# Tuning a nanobody against a NIPSNAP domain protein

The target is a NIPSNAP domain-containing protein from a Chloroflexota bacterium. Its site is mostly helical, with adjoining strands, and mixes hydrophobic side chains with glutamates.

Target sequence: MGEYCSVRVWHLKTGASTAELEVLAASGIAEMHRWIPGLQQLSLVRLPQAQYLMISVFSSYQAYTFWRQVEEEGPDYWERYASVLMHWEQLVRLADEFHGDFIPLQHSPDLEREEPRKSI

Starting nanobody, 116 residues: QVQLQESGGGLVQAGGSLRLSCAASGNILSRYSMGWYRQAPGKEREFVAGILASYTLYADSVKGRFTISRDNAKNTVYLQMNSLKPEDTAVYYCAADRVHFFDSYWGQGTQVTVSS

Here is the predicted structure of the unmutated complex.
């Protein structure tokens, strides 16, 4: 089984600060996910119209479903991260959610760095 | 299906106290962020106080005057409101929400009126 991706679409609430949201994401949301088995990438994308994407890539579907179970039924998760979760709630609302197989199409940056140069 | 029922609203003089209750029709308090919101006429609904697990959060306008608490055995959330001001006049709503899910629930509201 290949890698699995989750995408959440967040809308910034009226009056909420983009700077505050991005600080909370970098310090709080990232910290919440540091211990999650199989999480390989976590990214926040700023979009037009006060929207953000949170993109998570997991090593497998099973890693994704374990993370979902922790979010739904994990009292230690809620106790440990309640402050982050509640502050996040005050800044954004969940507008949409997608998940599916992750299919990378891009060459590595090292290949781009080695792109042919003009001969002298 | 989850239902939320607020009670405890009423008329009170400035400086007085009220306690609001929110009874939930299901054992959900430990799994949801529970909160109080209020809406004055002509204004947008605003956050007042919230509780998730043992963590509490307050709007700056009520910090030090209002206290949110829960009783899991009674499946009930409370808002103790002290030192009430005319500016606290609003319909108060109880809400249950999970930030990473689309399942949120709202009560019908209870009126709080603070006379000067």
């Amino acid at each position: 089984m290949g890698e699995y991706c989750s995408v959440r679409v967040w809308h910034l609430k009226t009056g909420a600060s983009t700077a505050e949201l991005e600080v909370l994401a970098a310090s709080g949301i990232a910290e919440m996910h540091r211990w999650i088995p199989g999480l390989q990438q976590l990214s926040l994308v700023r979009l037009p119209q006060a929207q953000y994407l949170m993109i998570s890539v997991f090593s497998s579907y099973q890693a994704y479903t374990f993370w979902r179970q922790v979010e739904e039924e994990g009292p230690d998760y809620w106790e440990r991260y309640a402050s982050v979760l509640m502050h996040w709630e005050q800044l954004v609302r969940l507008a949409d959610e997608f998940h599916g197989d992750f299919i990378p199409l891009q060459h590595s940056p090292d290949l781009e760095r080695e792109e042919p140069r003009k001969s002298i | 299906q989850v239902q939320l029922q607020e009670s405890g609203g009423g008329l009170v003089q400035a400086g007085g106290s009220l306690r609001l209750s929110c009874a939930a029709s299901g054992n959900i308090l430990s799994r949801y962020s529970m909160g109080w919101y209020r809406q004055a006429p002509g204004k947008e609904r605003e956050f007042v106080a919230g509780i998730l697990a043992s963590y509490t959060l307050y709007a700056d306008s009520v910090k030090g005057r209002f206290t949110i608490s829960r009783d899991n055995a009674k499946n009930t959330v409370y808002l103790q409101m002290n030192s009430l001001k005319p500016e606290d006049t609003a319909v108060y709503y109880c809400a249950a929400d999970r930030v990473h899910f689309f399942d949120s629930y709202w009560g019908q509201g209870t009126q709080v009126t603070v006379s000067s």

All structures and binding outcomes here are computed, not measured. Numbering runs sequentially along each chain rather than following an antibody scheme.

The nanobody's CDR2 loop lies along the target helix bearing Ala82 and Met86, CDR1 meets target Trp78 and Glu89, and CDR3 reaches target Arg8, Trp10 and Glu72. Each variant mutates the working design, the best nanobody so far.

Variant 1. Tyr55Phe changes a CDR2 ring resting on target Ala82, Ser83, Met86 and His87. His100Leu replaces a CDR3 residue that touches target Arg8 and Trp10 and hydrogen-bonds to Glu71. The complex is predicted to be about as tight as before. Phe55 keeps the helix contacts, Leu100 meets target Glu71 and Leu85, and binder Arg31 gains a salt bridge to target Glu72, perhaps offsetting the lost hydrogen bond.

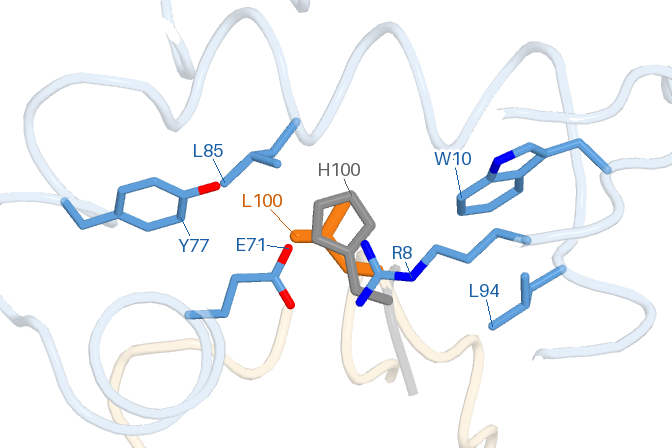
His100Leu, with the old side chain gray, the new one orange and target residues, including Arg8, Trp10 and Glu71, blue. These views use one predicted model apiece and draw its polar contacts as dashes; the discussion ignores those that don't recur across predictions.

Variant 2. Ser30Arg, at a CDR1 position grazing target Trp78, joins Tyr55Phe and His100Leu. Introducing them should leave predicted binding about level, so the starting design stays. Arg30 also only grazes the target. Binder Leu57 gains target Gln90, while binder Ser54 loses its hydrogen bond to target Glu79.

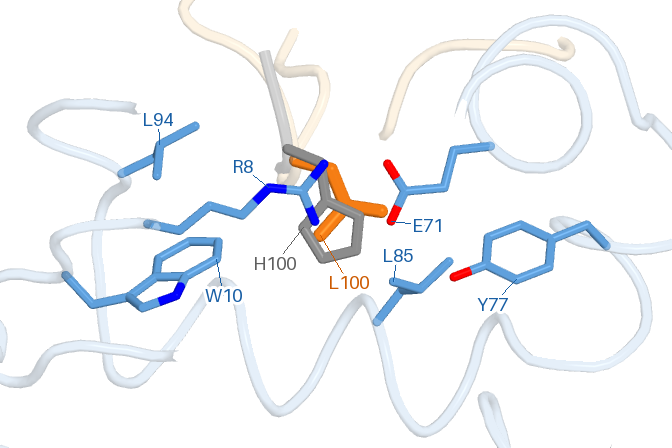
His100Leu among target Arg8, Trp10, Glu71 and Leu85.

Variant 3. Leu52Asn and Tyr55Asn replace residues covering target Ala82 and Met86, and Arg98Ile removes a salt bridge to target Glu72. Predicted affinity worsens sharply. No reliable binding pose emerges; polar asparagines plausibly suit the hydrophobic patch poorly, though the lost charge could also matter.

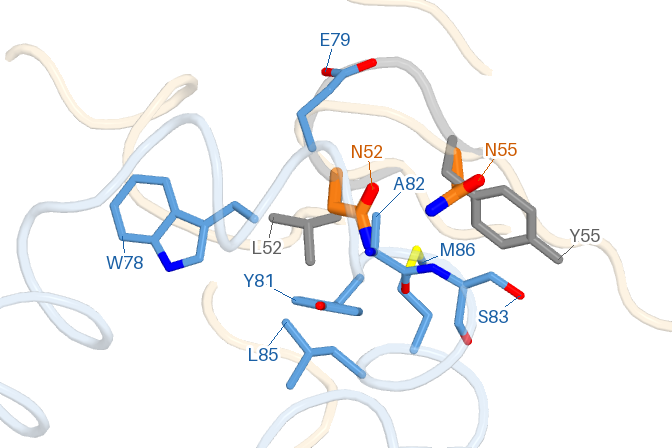
Leu52Asn and Tyr55Asn, overlaid on the earlier design's pose, near target Ala82, Leu85 and Met86.

Variant 4. Ser30Arg and Tyr55Phe come with Phe102Gly, which removes a CDR3 ring lying along target Leu94 through Glu97. The set is predicted to favor complex formation and becomes the working design. Gly102 just brushes target Leu94, and binder Phe101 gains target Arg68. Binder His100 trades its hydrogen bond to target Glu71 for a backbone one to Arg8. Glycine may let the loop resettle, but no mutation can claim sole credit.

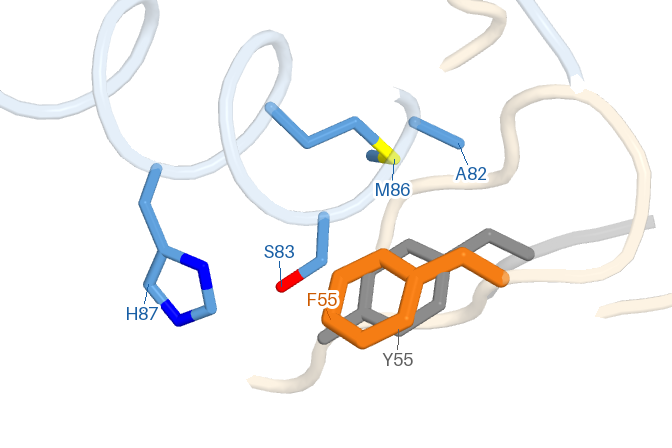
Tyr55Phe beside target Ala82, Ser83, Met86 and His87.

Variant 5. Leu52Ile and Leu57Asp alter two leucines on target Met86, while His100Tyr changes the residue against target Arg8, Trp10 and Glu71. They are expected to weaken the complex greatly. The nanobody's placement becomes uncertain; a charge beside the methionine or crowding at position 100 could be responsible.

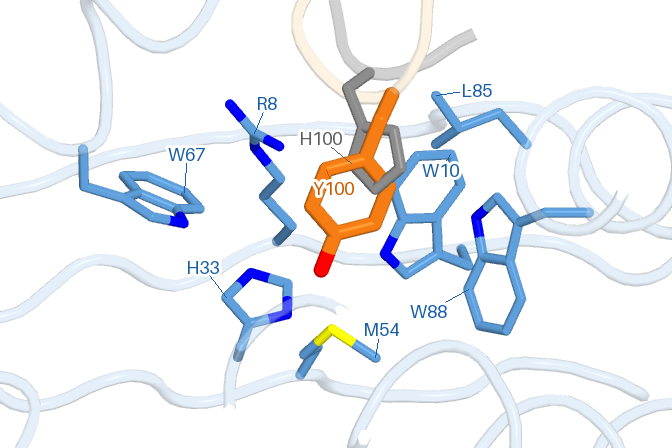
His100Tyr with target Arg8, Trp10, Leu85 and Trp88.

Variant 6. Ser33Gly removes a CDR1 hydroxyl bonded to target Glu89, and Gly102Trp adds bulk near target Leu94. The modelled complex is far looser than with the working design. Without a trustworthy pose, the lost bond and reduced loop freedom are only candidate explanations.

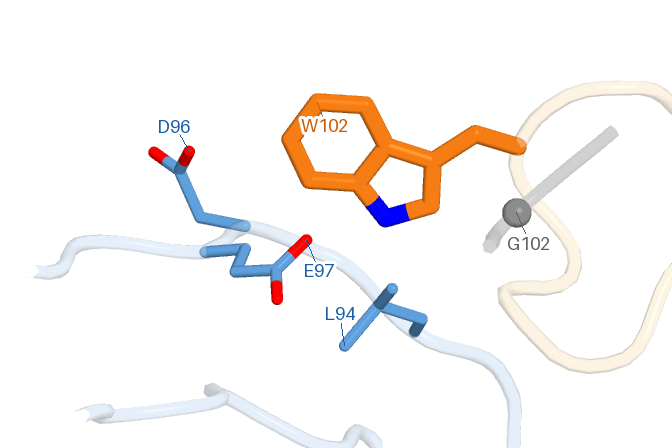
Gly102Trp near target Leu94, Asp96 and Glu97.

Variant 7. Phe55Tyr restores the hydroxyl over the target helix, and Val99Phe enlarges a CDR3 residue touching target Trp10, Trp88 and Glu89. Introducing both lowers predicted binding. Both positions keep their partners, Phe99 adds target Leu85, and binder Arg31 pairs with target Glu72, so the contacts do not explain the decline.

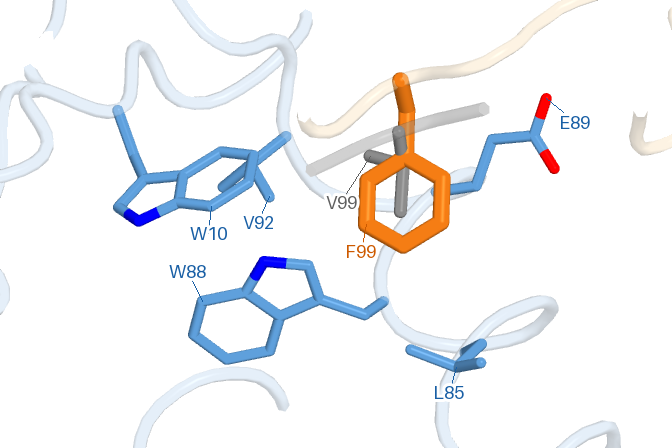
Val99Phe among target Trp10, Leu85, Trp88 and Glu89.

Variant 8. Ser33Leu and Ser54Gly remove hydrogen bonds to target Glu89 and Glu79, respectively, and Gly50Ser adds a CDR2 side chain near target Met86. Computed affinity falls steeply. The binding geometry is unresolved, possibly because both glutamates lose their serine partners.

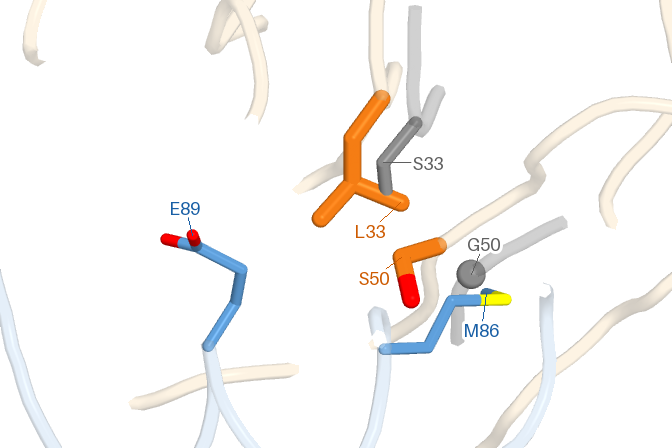
Ser33Leu and Gly50Ser near target Met86 and Glu89.

Variant 9. Ser33Ala removes the hydroxyl bonded to target Glu89, Asp97Glu lengthens a CDR3 acid near that same glutamate, and Ile51Thr changes a residue skimming target Met86. The combination is predicted to disfavor complex formation. Ala33 hardly reaches the glutamate while Glu97 presses against it, suggesting that attraction is lost and repulsion remains.

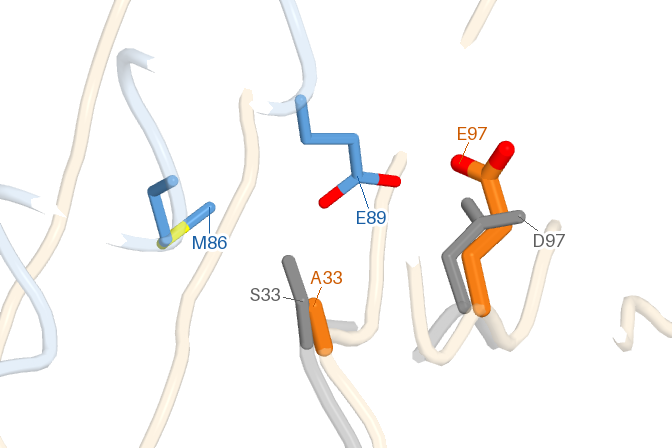
Asp97Glu and Ser33Ala near target Met86 and Glu89.

Variant 10. His100Leu, now alone, replaces the ring against target Arg8, Trp10 and Glu71. It is expected to weaken the complex. Leu100 gains target Leu85 and keeps the backbone hydrogen bond to Arg8, but no longer packs against that arginine. Histidine's flat, polar ring may better suit these partly charged surroundings.

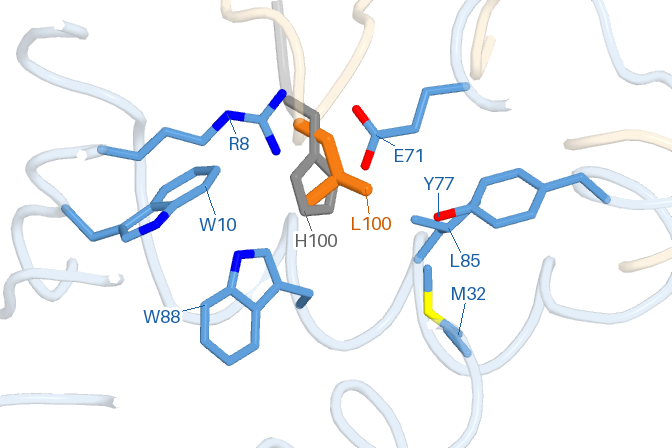
His100Leu with target Arg8, Trp10, Glu71 and Leu85.

Variant 11. Gly50Trp and Ala53Tyr enlarge small CDR2 residues by target Met86 and Glu79, and Phe101Lys replaces a ring on target Arg68, Glu71 and Glu72. The predicted complex is much looser. No dependable arrangement appears, perhaps because CDR2 lacks room for two more rings.

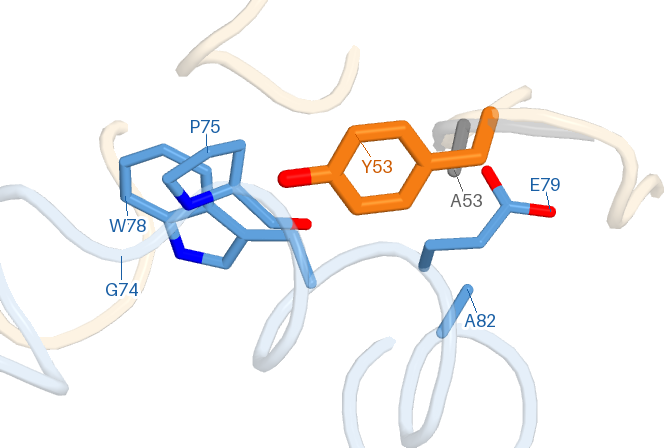
Ala53Tyr, overlaid on the earlier design's pose, near target Trp78, Glu79 and Ala82.

Variant 12. Leu57Pro changes a residue covering target Met86, His87 and Gln90, Asp97Glu extends the acid near target Glu89, and Phe101Leu replaces the ring by target Glu72. Introducing these reduces predicted binding. Pro57 retains only target Met86 and Leu101 only target Glu72, while binder Phe47 and Phe55 also lose contacts. Thinner packing, with the like charges still adjacent, is a likely cause.

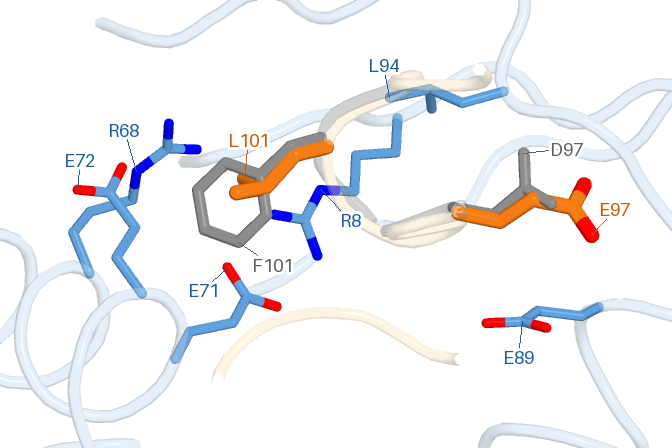
Phe101Leu and Asp97Glu with target Arg68, Glu71, Glu72 and Glu89.

Variant 13. Asp97Ile replaces the acid beside target Glu89 with a hydrocarbon side chain. Predicted affinity improves, and the mutation is carried forward. Ile97 packs against the glutamate, although binder Phe101 loses target Arg68. Relief of charge repulsion is the likely reason, consistent with both Asp97Glu variants faring worse.

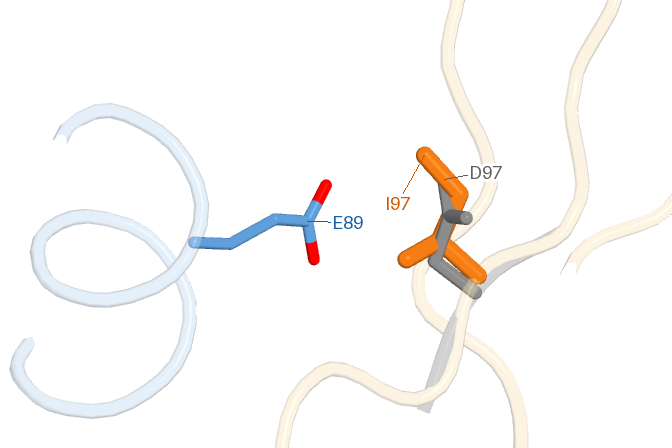
Asp97Ile beside target Glu89.

Variant 14. Arg31Lys swaps a CDR1 residue currently salt-bridged to target Glu73. It is predicted to leave complex formation essentially unaffected and is not kept. Lys31 rests on target Trp78 instead, suggesting that the bridge contributes little.

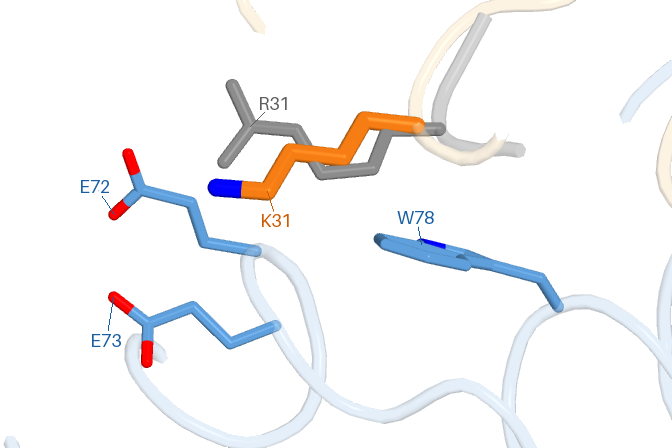
Arg31Lys near target Glu72, Glu73 and Trp78.

Variant 15. Arg98Gln and Gly102Arg change residues that, in this working design, lightly touch target Glu72 and Leu94, respectively. The pair is expected to weaken the complex severely. Arg102 lies against target Leu94 and hydrogen-bonds to the Ala95 backbone, but binder Val99 loses target Trp88 and binder His100 loses its backbone bond to target Arg8. The new contacts may pull CDR3 out of place.

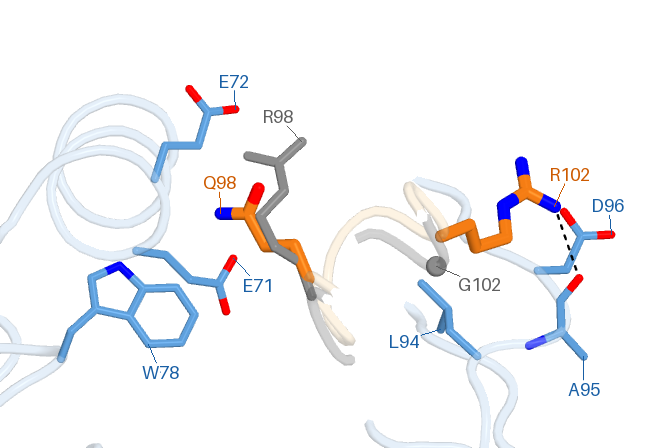
Gly102Arg and Arg98Gln with target Glu72, Trp78, Leu94 and Ala95.

Variant 16. Arg30Glu reverses a charge grazing target Pro75, and Ser104Glu alters a CDR3 residue with no consistent target partner. The modelled complex is tighter, making this the working design. Glu30 merely brushes target Trp78 and Glu104 finds no lasting partner, while binder His100 gains target Trp88. The mutated residues' own contacts do not explain the gain.

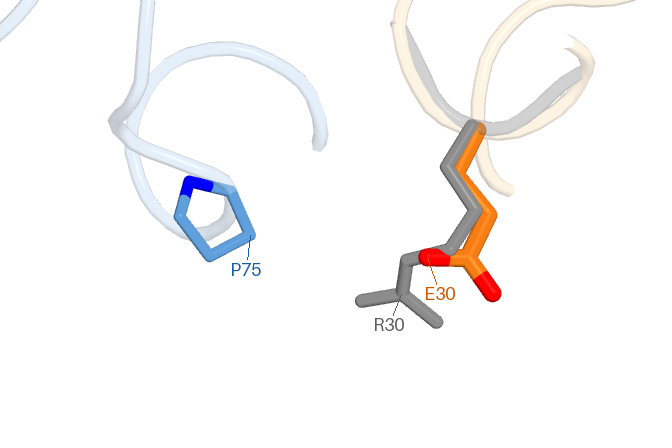
Arg30Glu near target Pro75.

Variant 17. Phe55Gln replaces the ring on the target helix, and Arg98Ile removes a salt bridge, present again, to target Glu72. Predicted affinity drops heavily. The nanobody cannot be placed reliably, and either loss could be responsible.

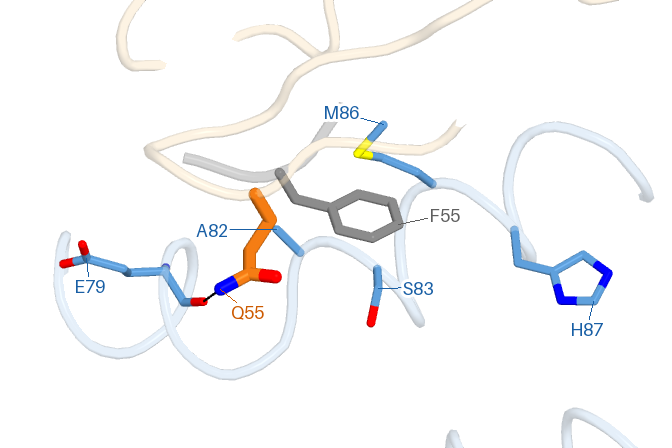
Phe55Gln with target Ala82, Ser83, Met86 and His87.

Variant 18. Phe55Leu puts a smaller hydrophobic residue over target Ala82, Ser83, Met86 and His87. It is predicted to strongly disfavor complex formation. Leu55 keeps the other partners but misses target His87, suggesting that this position needs an aromatic ring's reach and flat face.

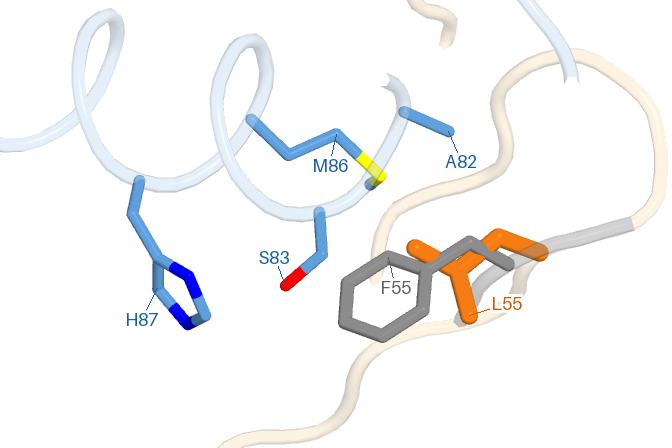
Phe55Leu beside target Ala82, Ser83, Met86 and His87.

The best design is variant 16, which differs from the start by Ser30Glu, Tyr55Phe, Asp97Ile, Phe102Gly and Ser104Glu. Its predicted binding is far better than the starting nanobody's, and its interface is modelled with confidence.

Final sequence: QVQLQESGGGLVQAGGSLRLSCAASGNILERYSMGWYRQAPGKEREFVAGILASFTLYADSVKGRFTISRDNAKNTVYLQMNSLKPEDTAVYYCAAIRVHFGDEYWGQGTQVTVSS

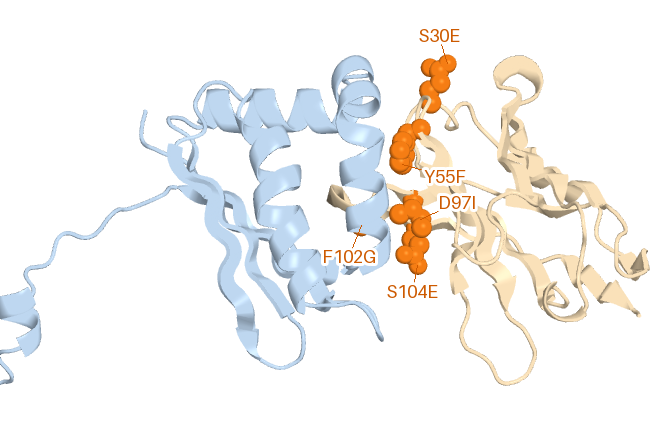
The final complex, with the target pale blue, the binder pale orange and side chains that differ from the start as orange spheres.

Against this target, the predictions favor hydrophobic cover for the helix around Ala82, Met86 and His87: an aromatic ring at binder position 55, flanked by Leu52 and Leu57. In CDR3, they favor uncharged isoleucine at 97 beside target Glu89, and histidine at 100 against target Arg8, Trp10 and Trp88. Single mutations support the choices at 55, 97 and 100.

More tentatively, since the evidence comes from combined mutations, they favor keeping binder Ser33, Ser54 and Arg98 as partners for target Glu89, Glu79 and Glu72, respectively. The same holds for binder Val99 and Phe101 as packing residues, and for glycine at 102. The changes they suggest avoiding are an acid at 97, a nonaromatic residue at 55, polar replacements for the CDR2 leucines, and added bulk at 50, 53 or 102.